The target was a TIR domain-containing protein from Actinoplanes.

Target sequence: MPVLVSHSPADEPWAQWIDTSLRAAGHETRLDPADRAFAHRLAGGLGSPGPVLLLLSGEHRATAEDWALIIRTPALTGRLMALRLDICEAPRALRAIPCRSLHGLDEEDALETLLTLVGGVRRPAPGFA

Starting nanobody (numbered sequentially, not by an antibody scheme): QVQLVESVGGLVQPGDSLRLSCAASGPGANFRSYAWFRQVPGKEREFVSHINLFNKADYADSVEGRFTISRDSAKRTVYLQMNTLAPEDTAAYYCAAGKDLVSDYPVLSEYDSWGQGTLVTVSS

Every effect described here came from a computer's assessment of a predicted interface, so neither the structures nor the outcomes were measured.

## Mutant 1: K56V

K56V, in CDR2, was predicted to be damaging, and the starting design remained the reference, meaning the best design so far. Lys56 had rested against the target's Leu105 and Asp106. With valine there, the nanobody could not be placed reliably. A long, positive side chain probably suited this acidic neighbourhood better than a short, nonpolar one.

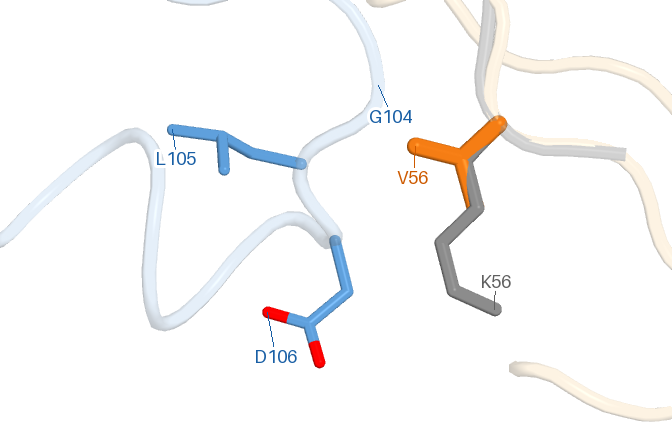
K56V overlaid on the reference pose, with the old side chain in gray, the new one in orange and the target's Gly104, Leu105 and Asp106 in blue. Each close-up shows one of several predicted models, with close polar atoms joined by dashes; the text goes by what most predictions agree on, which may be fewer bonds.

## Mutant 2: N52Y

With N52Y, also in CDR2, computed binding went down, and the mutation was dropped. Asn52 had formed a hydrogen bond to the backbone of the target's Leu105. The mutant's position was uncertain, but a bulky ring may not have fitted where the small amide approached the target's main chain.

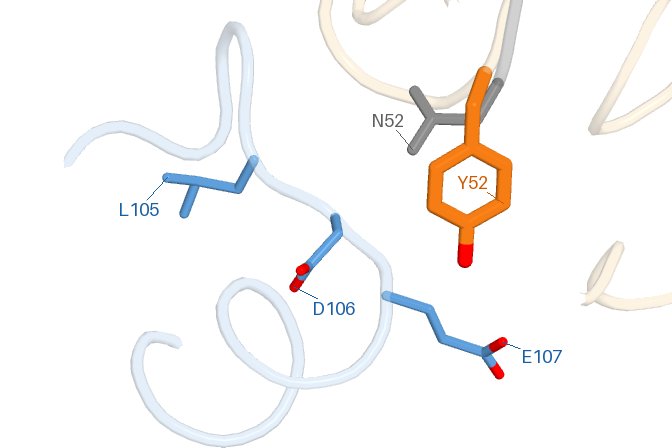
N52Y overlaid on the reference pose, beside the target's Leu105, Asp106 and Glu107.

## Mutant 3: N30Y and R32P

The CDR1 pair N30Y and R32P ranked far higher and became the reference. Asn30 had touched the target's Pro13, and Tyr30 reached Ala10 as well. Arg32 had leaned on the target's Trp17, whereas Pro32 sat against Pro13. The nanobody also shifted on the target. Aromatic rings often stack well on proline, so better coverage of Pro13 may have helped, although this mutant alone could not divide the credit.

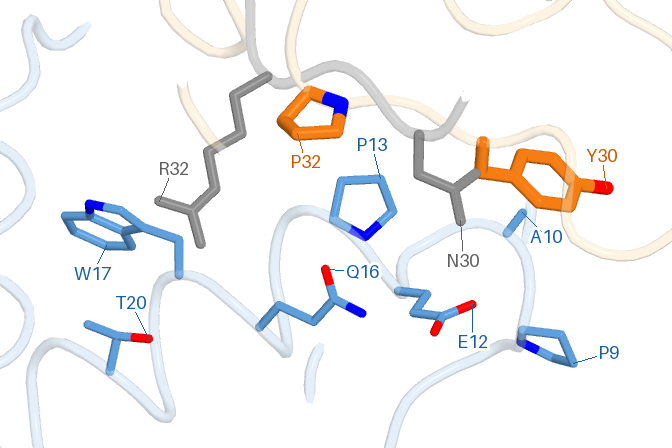
N30Y and R32P, with target residues including Ala10, Pro13 and Trp17.

## Mutant 4: F54H and L101K

Combining F54H in CDR2 with L101K in CDR3 was predicted to be highly deleterious, and neither was kept. Phe54 had nestled among the target's Trp14, Trp17, Asp106, Glu107 and Ala110, while Leu101 also met Trp17. No dependable complex emerged for the mutant. Both mutations made hydrophobic partners of a tryptophan more polar, and either could have caused the loss.

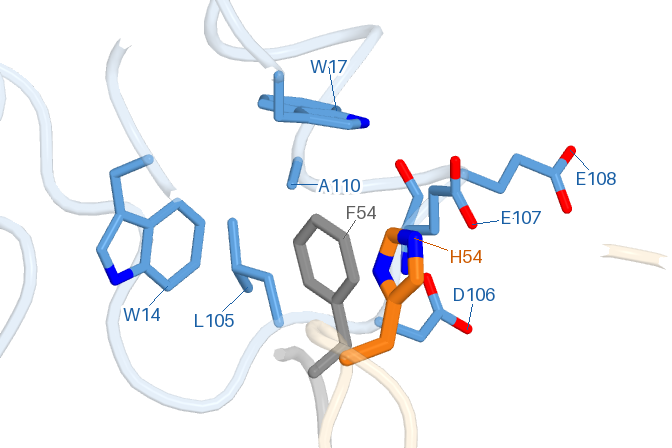
F54H overlaid on the reference pose, with target residues including Trp14, Trp17 and Ala110.

## Mutant 5: S103I

The CDR3 mutation S103I was predicted to be beneficial and was carried forward. Neither serine nor isoleucine made consistent contact with the target, so direct contacts did not explain the gain. Nearby Leu101 did pick up the target's Gln16, which suggested that the branched side chain might have influenced the shape of the loop.

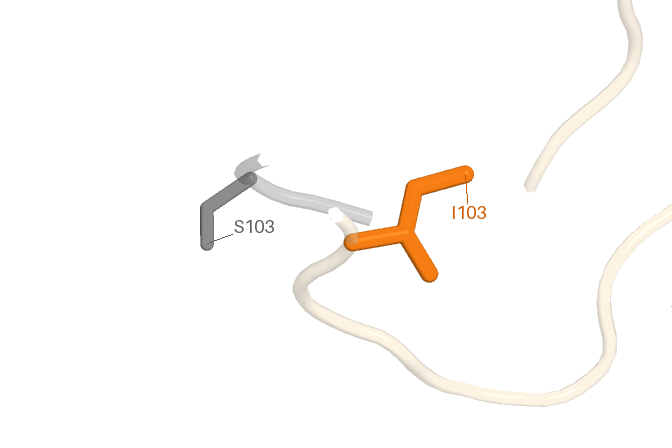
S103I, with no target residue near enough to be drawn.

## Mutant 6: Y30N

Y30N restored the original CDR1 asparagine, and computed binding went down sharply. Asn30 still touched the target's Pro13 but lacked tyrosine's contact with Ala10, and the binder's Leu101 lost the target's Gln16. Because Pro32 stayed in place, this mutant isolated a large contribution from Tyr30, which was retained.

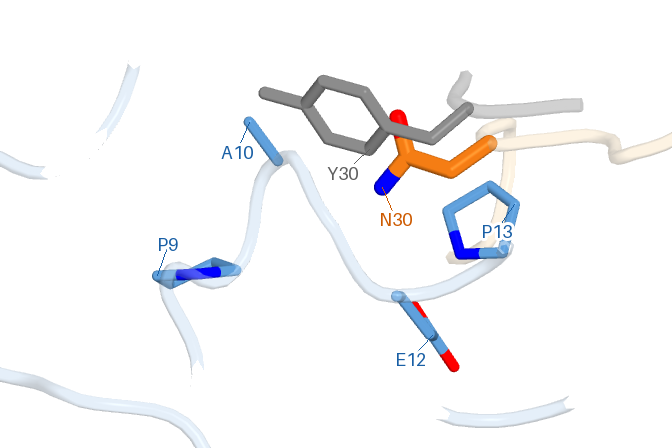
Y30N beside the target's Pro9, Ala10, Glu12 and Pro13.

## Mutant 7: Y30F

The Y30F mutant was expected to be a weaker binder and was set aside. Phe30 kept tyrosine's contacts with the target's Ala10 and Pro13 and even added Pro9, so lost packing was no obvious explanation. The two side chains differ only by a hydroxyl group, which apparently mattered even though it showed no hydrogen bond to the target.

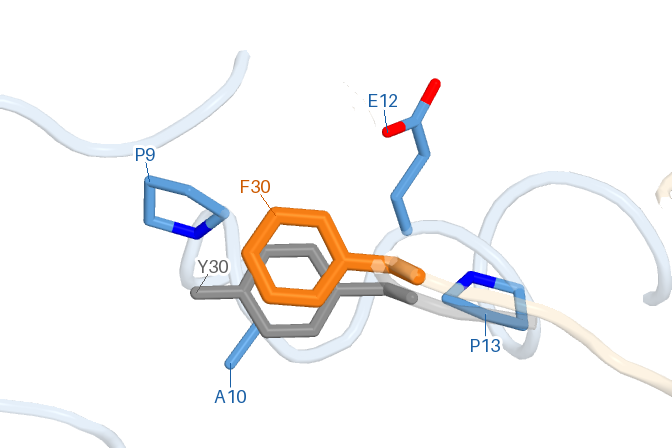
Y30F beside the target's Pro9, Ala10, Glu12 and Pro13.

## Mutant 8: P32Y

With P32Y in CDR1, computed binding went up, making this mutant the reference. Pro32 had pressed against the target's Pro13, while Tyr32 only grazed Pro13, Trp17 and Glu107. Elsewhere, the binder's Lys99 gained a salt bridge to the target's Glu12, and the binder's Leu53 lost contact with Trp17. The benefit may therefore have been indirect, with tyrosine favoring an arrangement that let the charges pair.

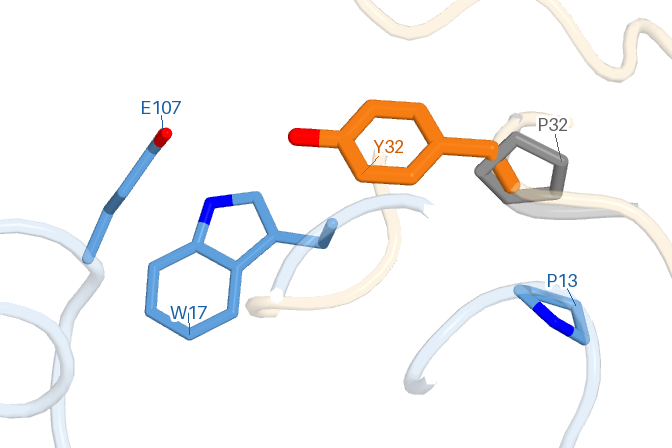
P32Y with the target's Pro13, Trp17 and Glu107.

## Mutant 9: N52R and L101I

N52R in CDR2 and L101I in CDR3 together ranked far lower and were discarded. Asn52 had brushed the target's Glu107, but Arg52 found no lasting partner. Leu101 had lain across the target's Gln16, Trp17 and Thr20, whereas Ile101 only skimmed Thr20. The binder's Lys56 gained a salt bridge to Glu107, while Lys99 lost its own. Isoleucine branches closer to the backbone than leucine and may have fitted the helix poorly, though the arginine could also have been responsible.

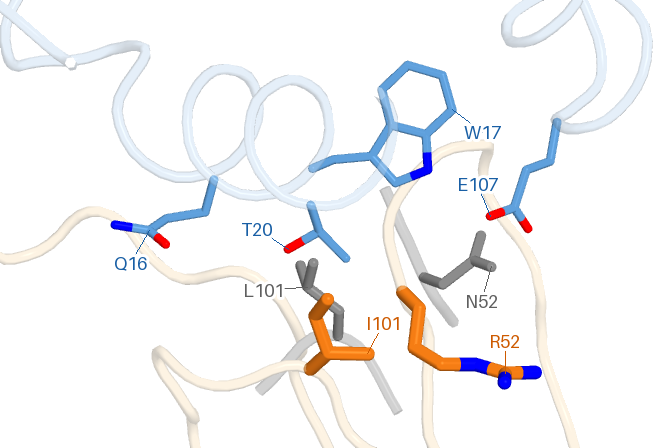
L101I and N52R with the target's Gln16, Trp17, Thr20 and Glu107.

## Mutant 10: Y30F alongside Tyr32

Y30F, now made in a reference carrying Tyr32, was predicted to be severely damaging, so Tyr30 stayed. Phe30 held on to the target's Pro13 but not Ala10, and the nanobody moved. Its Lys99 parted from the target's Glu12, and its Leu101 from the target's Trp17. The same mutation had cost less in mutant 7, suggesting that this arrangement depended more heavily on the hydroxyl.

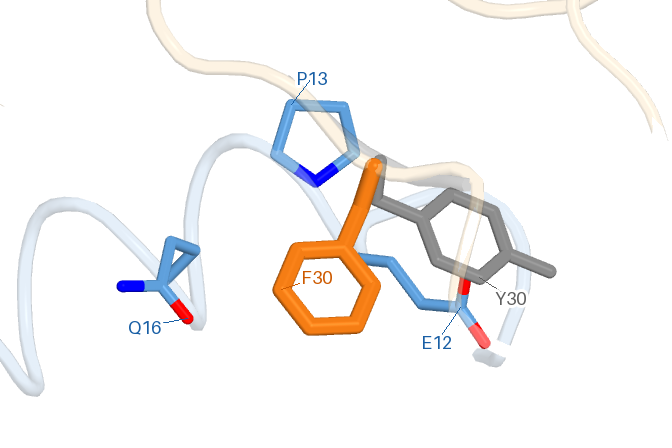
Y30F, with the reference overlaid on the mutant's pose, near the target's Glu12, Pro13 and Gln16.

## Mutant 11: L101Q and P106T

Two CDR3 mutations, L101Q and P106T, were jointly predicted to be deleterious and were not adopted. Gln101 traded leucine's contacts with the target's Gln16, Trp17 and Thr20 for a glancing one with Glu107, and the Lys99 salt bridge disappeared. Binder position 106 had no regular contact as either proline or threonine. Losing hydrophobic packing seemed the simpler explanation, but removing a proline could also have loosened the loop.

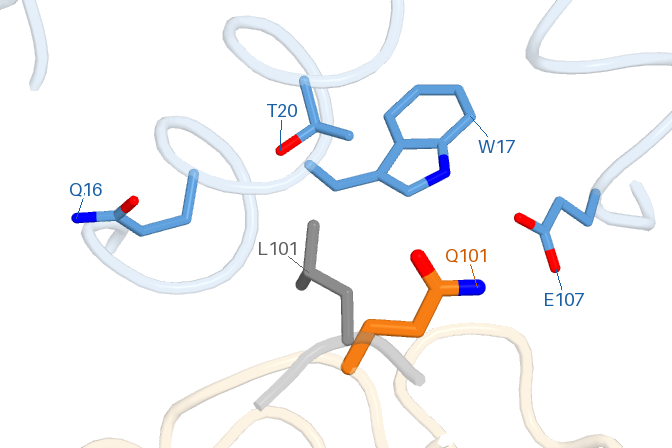
L101Q with the target's Gln16, Trp17, Thr20 and Glu107.

## Mutant 12: Y32I

Y32I ranked lower, leaving the reference unchanged. Where tyrosine had made only light contacts, Ile32 settled against the target's Pro13 and Gln16, and the binder's Leu53 regained the target's Trp17. However, the Lys99 salt bridge was lost. Like proline before it, isoleucine packed more closely than tyrosine yet fared worse, supporting the idea that position 32 acted through the wider interface.

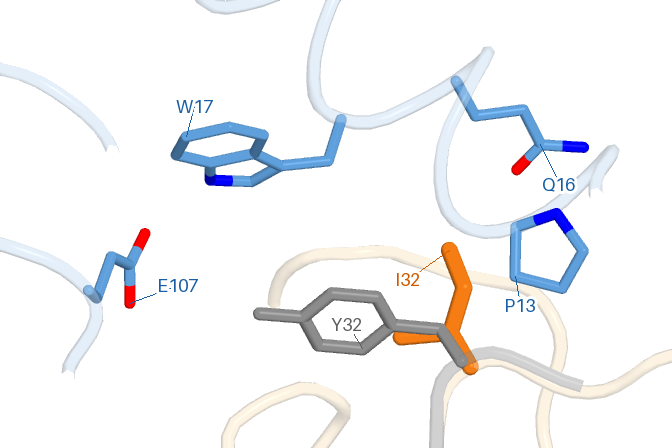
Y32I with the target's Pro13, Gln16, Trp17 and Glu107.

## Mutant 13: Y30N and Y32F

The mutant carrying Y30N and Y32F was expected to be a much weaker binder, and both tyrosines were kept. Asn30 still met the target's Ala10 and Pro13, and Phe32 lay against its Trp17, but Lys99 again lost its salt bridge. Y30N had been very costly alone in an earlier reference, so it may have accounted for much of this drop. The role of Y32F remained unresolved.

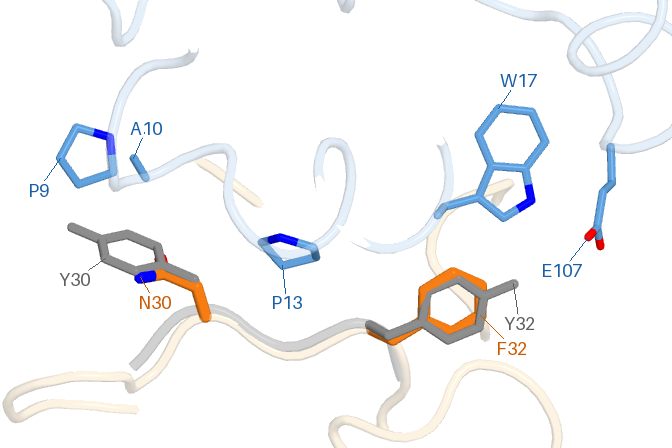
Y30N and Y32F, with target residues including Ala10, Pro13 and Trp17.

## Mutant 14: L53Q

After L53Q in CDR2, computed binding went down steeply, and the mutation was rejected. Leu53 had covered the target's Pro13 and Trp14, while the mutant had no trustworthy placement. Those rings offer a largely nonpolar surface, where a buried glutamine would probably give up water without finding enough hydrogen bonds in return.

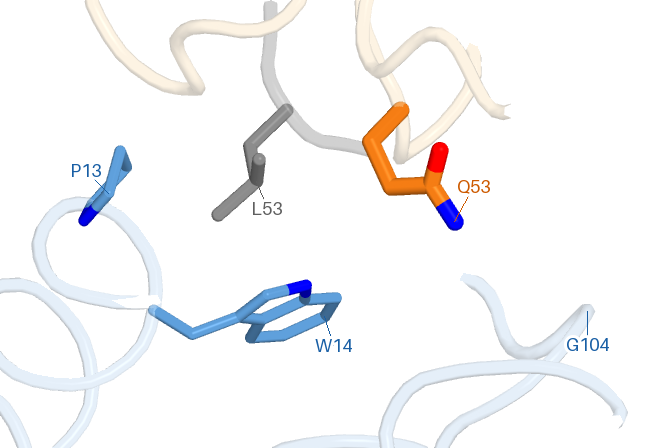
L53Q with the target's Pro13, Trp14 and Gly104.

## Mutant 15: F31W and F54L

F31W in CDR1 plus F54L in CDR2 was predicted to be very damaging and went no further. Phe31 had only just reached the target's Pro13, whereas Phe54 had lain between the target's Trp14 and Trp17 and its Asp106, Glu107 and Ala110. The mutant's binding mode was unclear. Leucine may have filled that site poorly, or tryptophan may have crowded CDR1.

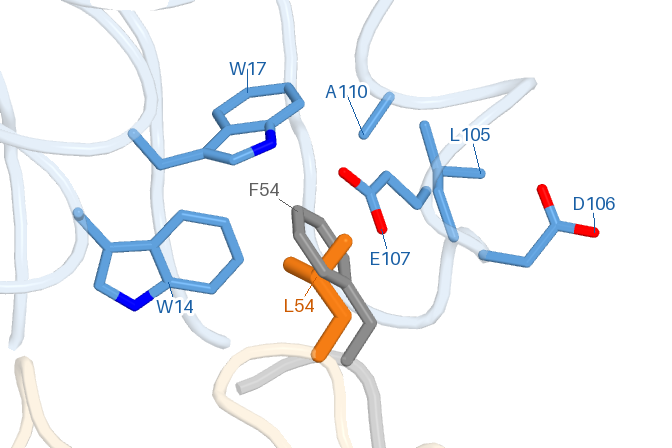
F54L overlaid on the reference pose, with target residues including Trp14, Trp17 and Glu107.

## Mutant 16: Y30W and F54A

The combination of Y30W and F54A ranked much lower and was also dropped. It altered both the ring on the target's Ala10 and Pro13 and the ring beside its Trp14 and Trp17, and no reliable arrangement was found. Alanine would plausibly leave a cavity where Phe54 had been, although the larger ring at position 30 might have contributed.

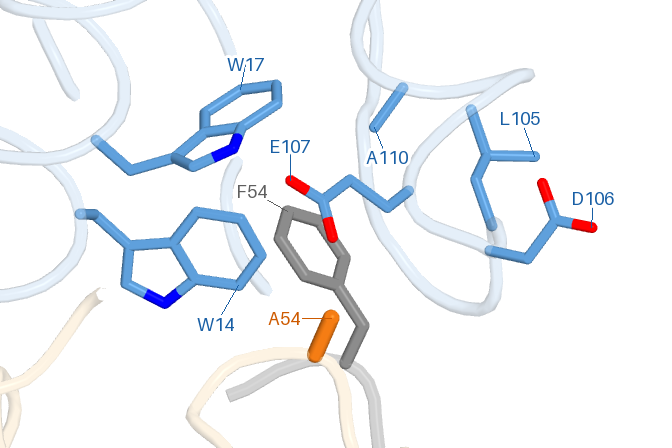
F54A overlaid on the reference pose, with target residues including Trp14, Trp17 and Ala110.

## Mutant 17: L53F and F54Y

With the adjacent mutations L53F and F54Y, the nanobody was expected to be a far weaker binder, so the reference stood. Leu53 and Phe54 had both leaned on the target's Trp14, and the mutant could not be positioned with any certainty. Each mutation added bulk, which hinted at a snug site with little room for either a new ring or an extra hydroxyl, though the two were not tested separately.

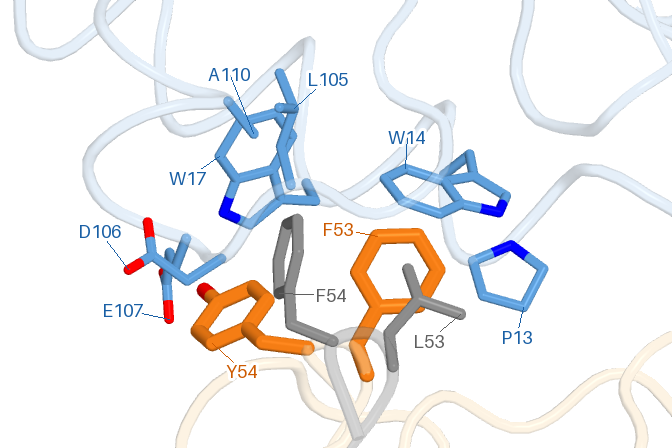
F54Y and L53F overlaid on the reference pose, with target residues including Pro13, Trp14 and Trp17.

## Mutant 18: L101Y

L101Y in CDR3 was predicted to be strongly deleterious and was not kept. Tyr101 gave up leucine's contacts with the target's Gln16, Trp17 and Thr20, merely brushing Glu107, and the Lys99 salt bridge broke. The isoleucine and glutamine mutants had shown similar losses, so leucine's shape probably mattered here along with its hydrophobicity.

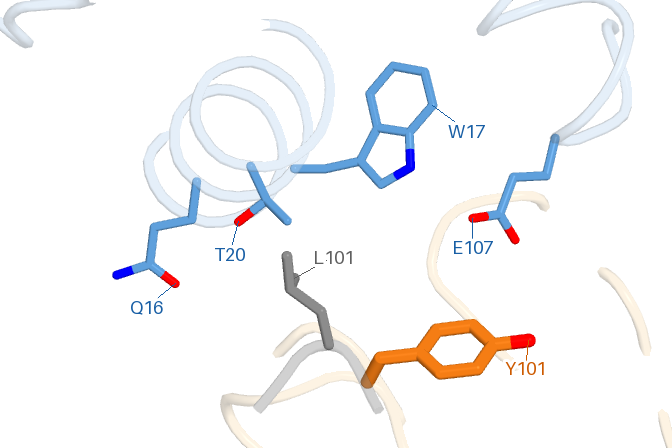
L101Y with the target's Gln16, Trp17, Thr20 and Glu107.

## What this target wants from a binder

The best design was mutant 8, which carried N30Y, R32Y and S103I relative to the start. It ranked far higher than the starting nanobody, and its interface was predicted with confidence.

Final sequence: QVQLVESVGGLVQPGDSLRLSCAASGPGAYFYSYAWFRQVPGKEREFVSHINLFNKADYADSVEGRFTISRDSAKRTVYLQMNTLAPEDTAAYYCAAGKDLVIDYPVLSEYDSWGQGTLVTVSS

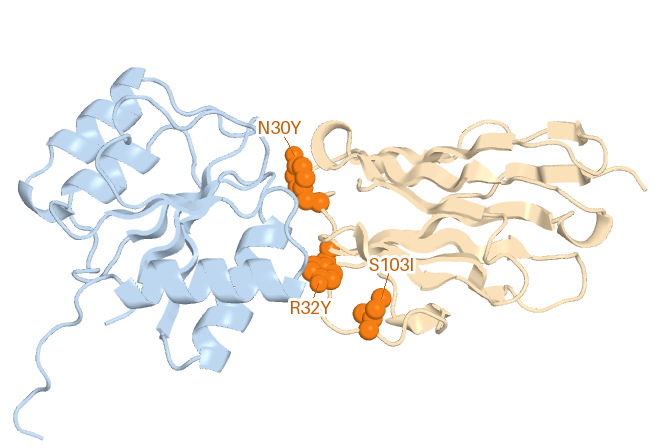
The final complex, with the target in pale blue, the binder in pale orange and the side chains that differ from the start as orange spheres.

The predictions favored a binder that covered the target helix bearing Pro13, Trp14 and Trp17 with well-fitted aromatic and aliphatic side chains. That meant tyrosine at binder position 30 against the target's Ala10 and Pro13, leucine at 53 against Pro13 and Trp14, and leucine at 101 across Gln16, Trp17 and Thr20. Phenylalanine at 54 linked the two tryptophans to the target's Asp106, Glu107 and Ala110. Every mutant that replaced it ranked far lower, although each carried a second mutation.

Beside this core, the favored design paired a positive side chain, Lys99, with the target's Glu12. That bridge vanished in many lower-ranked mutants, but Lys99 itself was never mutated. Tyrosine at 32 and isoleucine at 103 were predicted to be advantageous despite little or no direct contact, perhaps by positioning the loops.

The predictions argued against swapping Tyr30 for phenylalanine or asparagine, making the hydrophobic contacts more polar, or changing the size and shape of the side chains at 53, 54 and 101. Mutants with a bulky residue at 52 or valine at 56 also ranked lower. Closer packing by one residue was not enough to raise computed binding, so each mutation was best judged by what happened across the whole interface.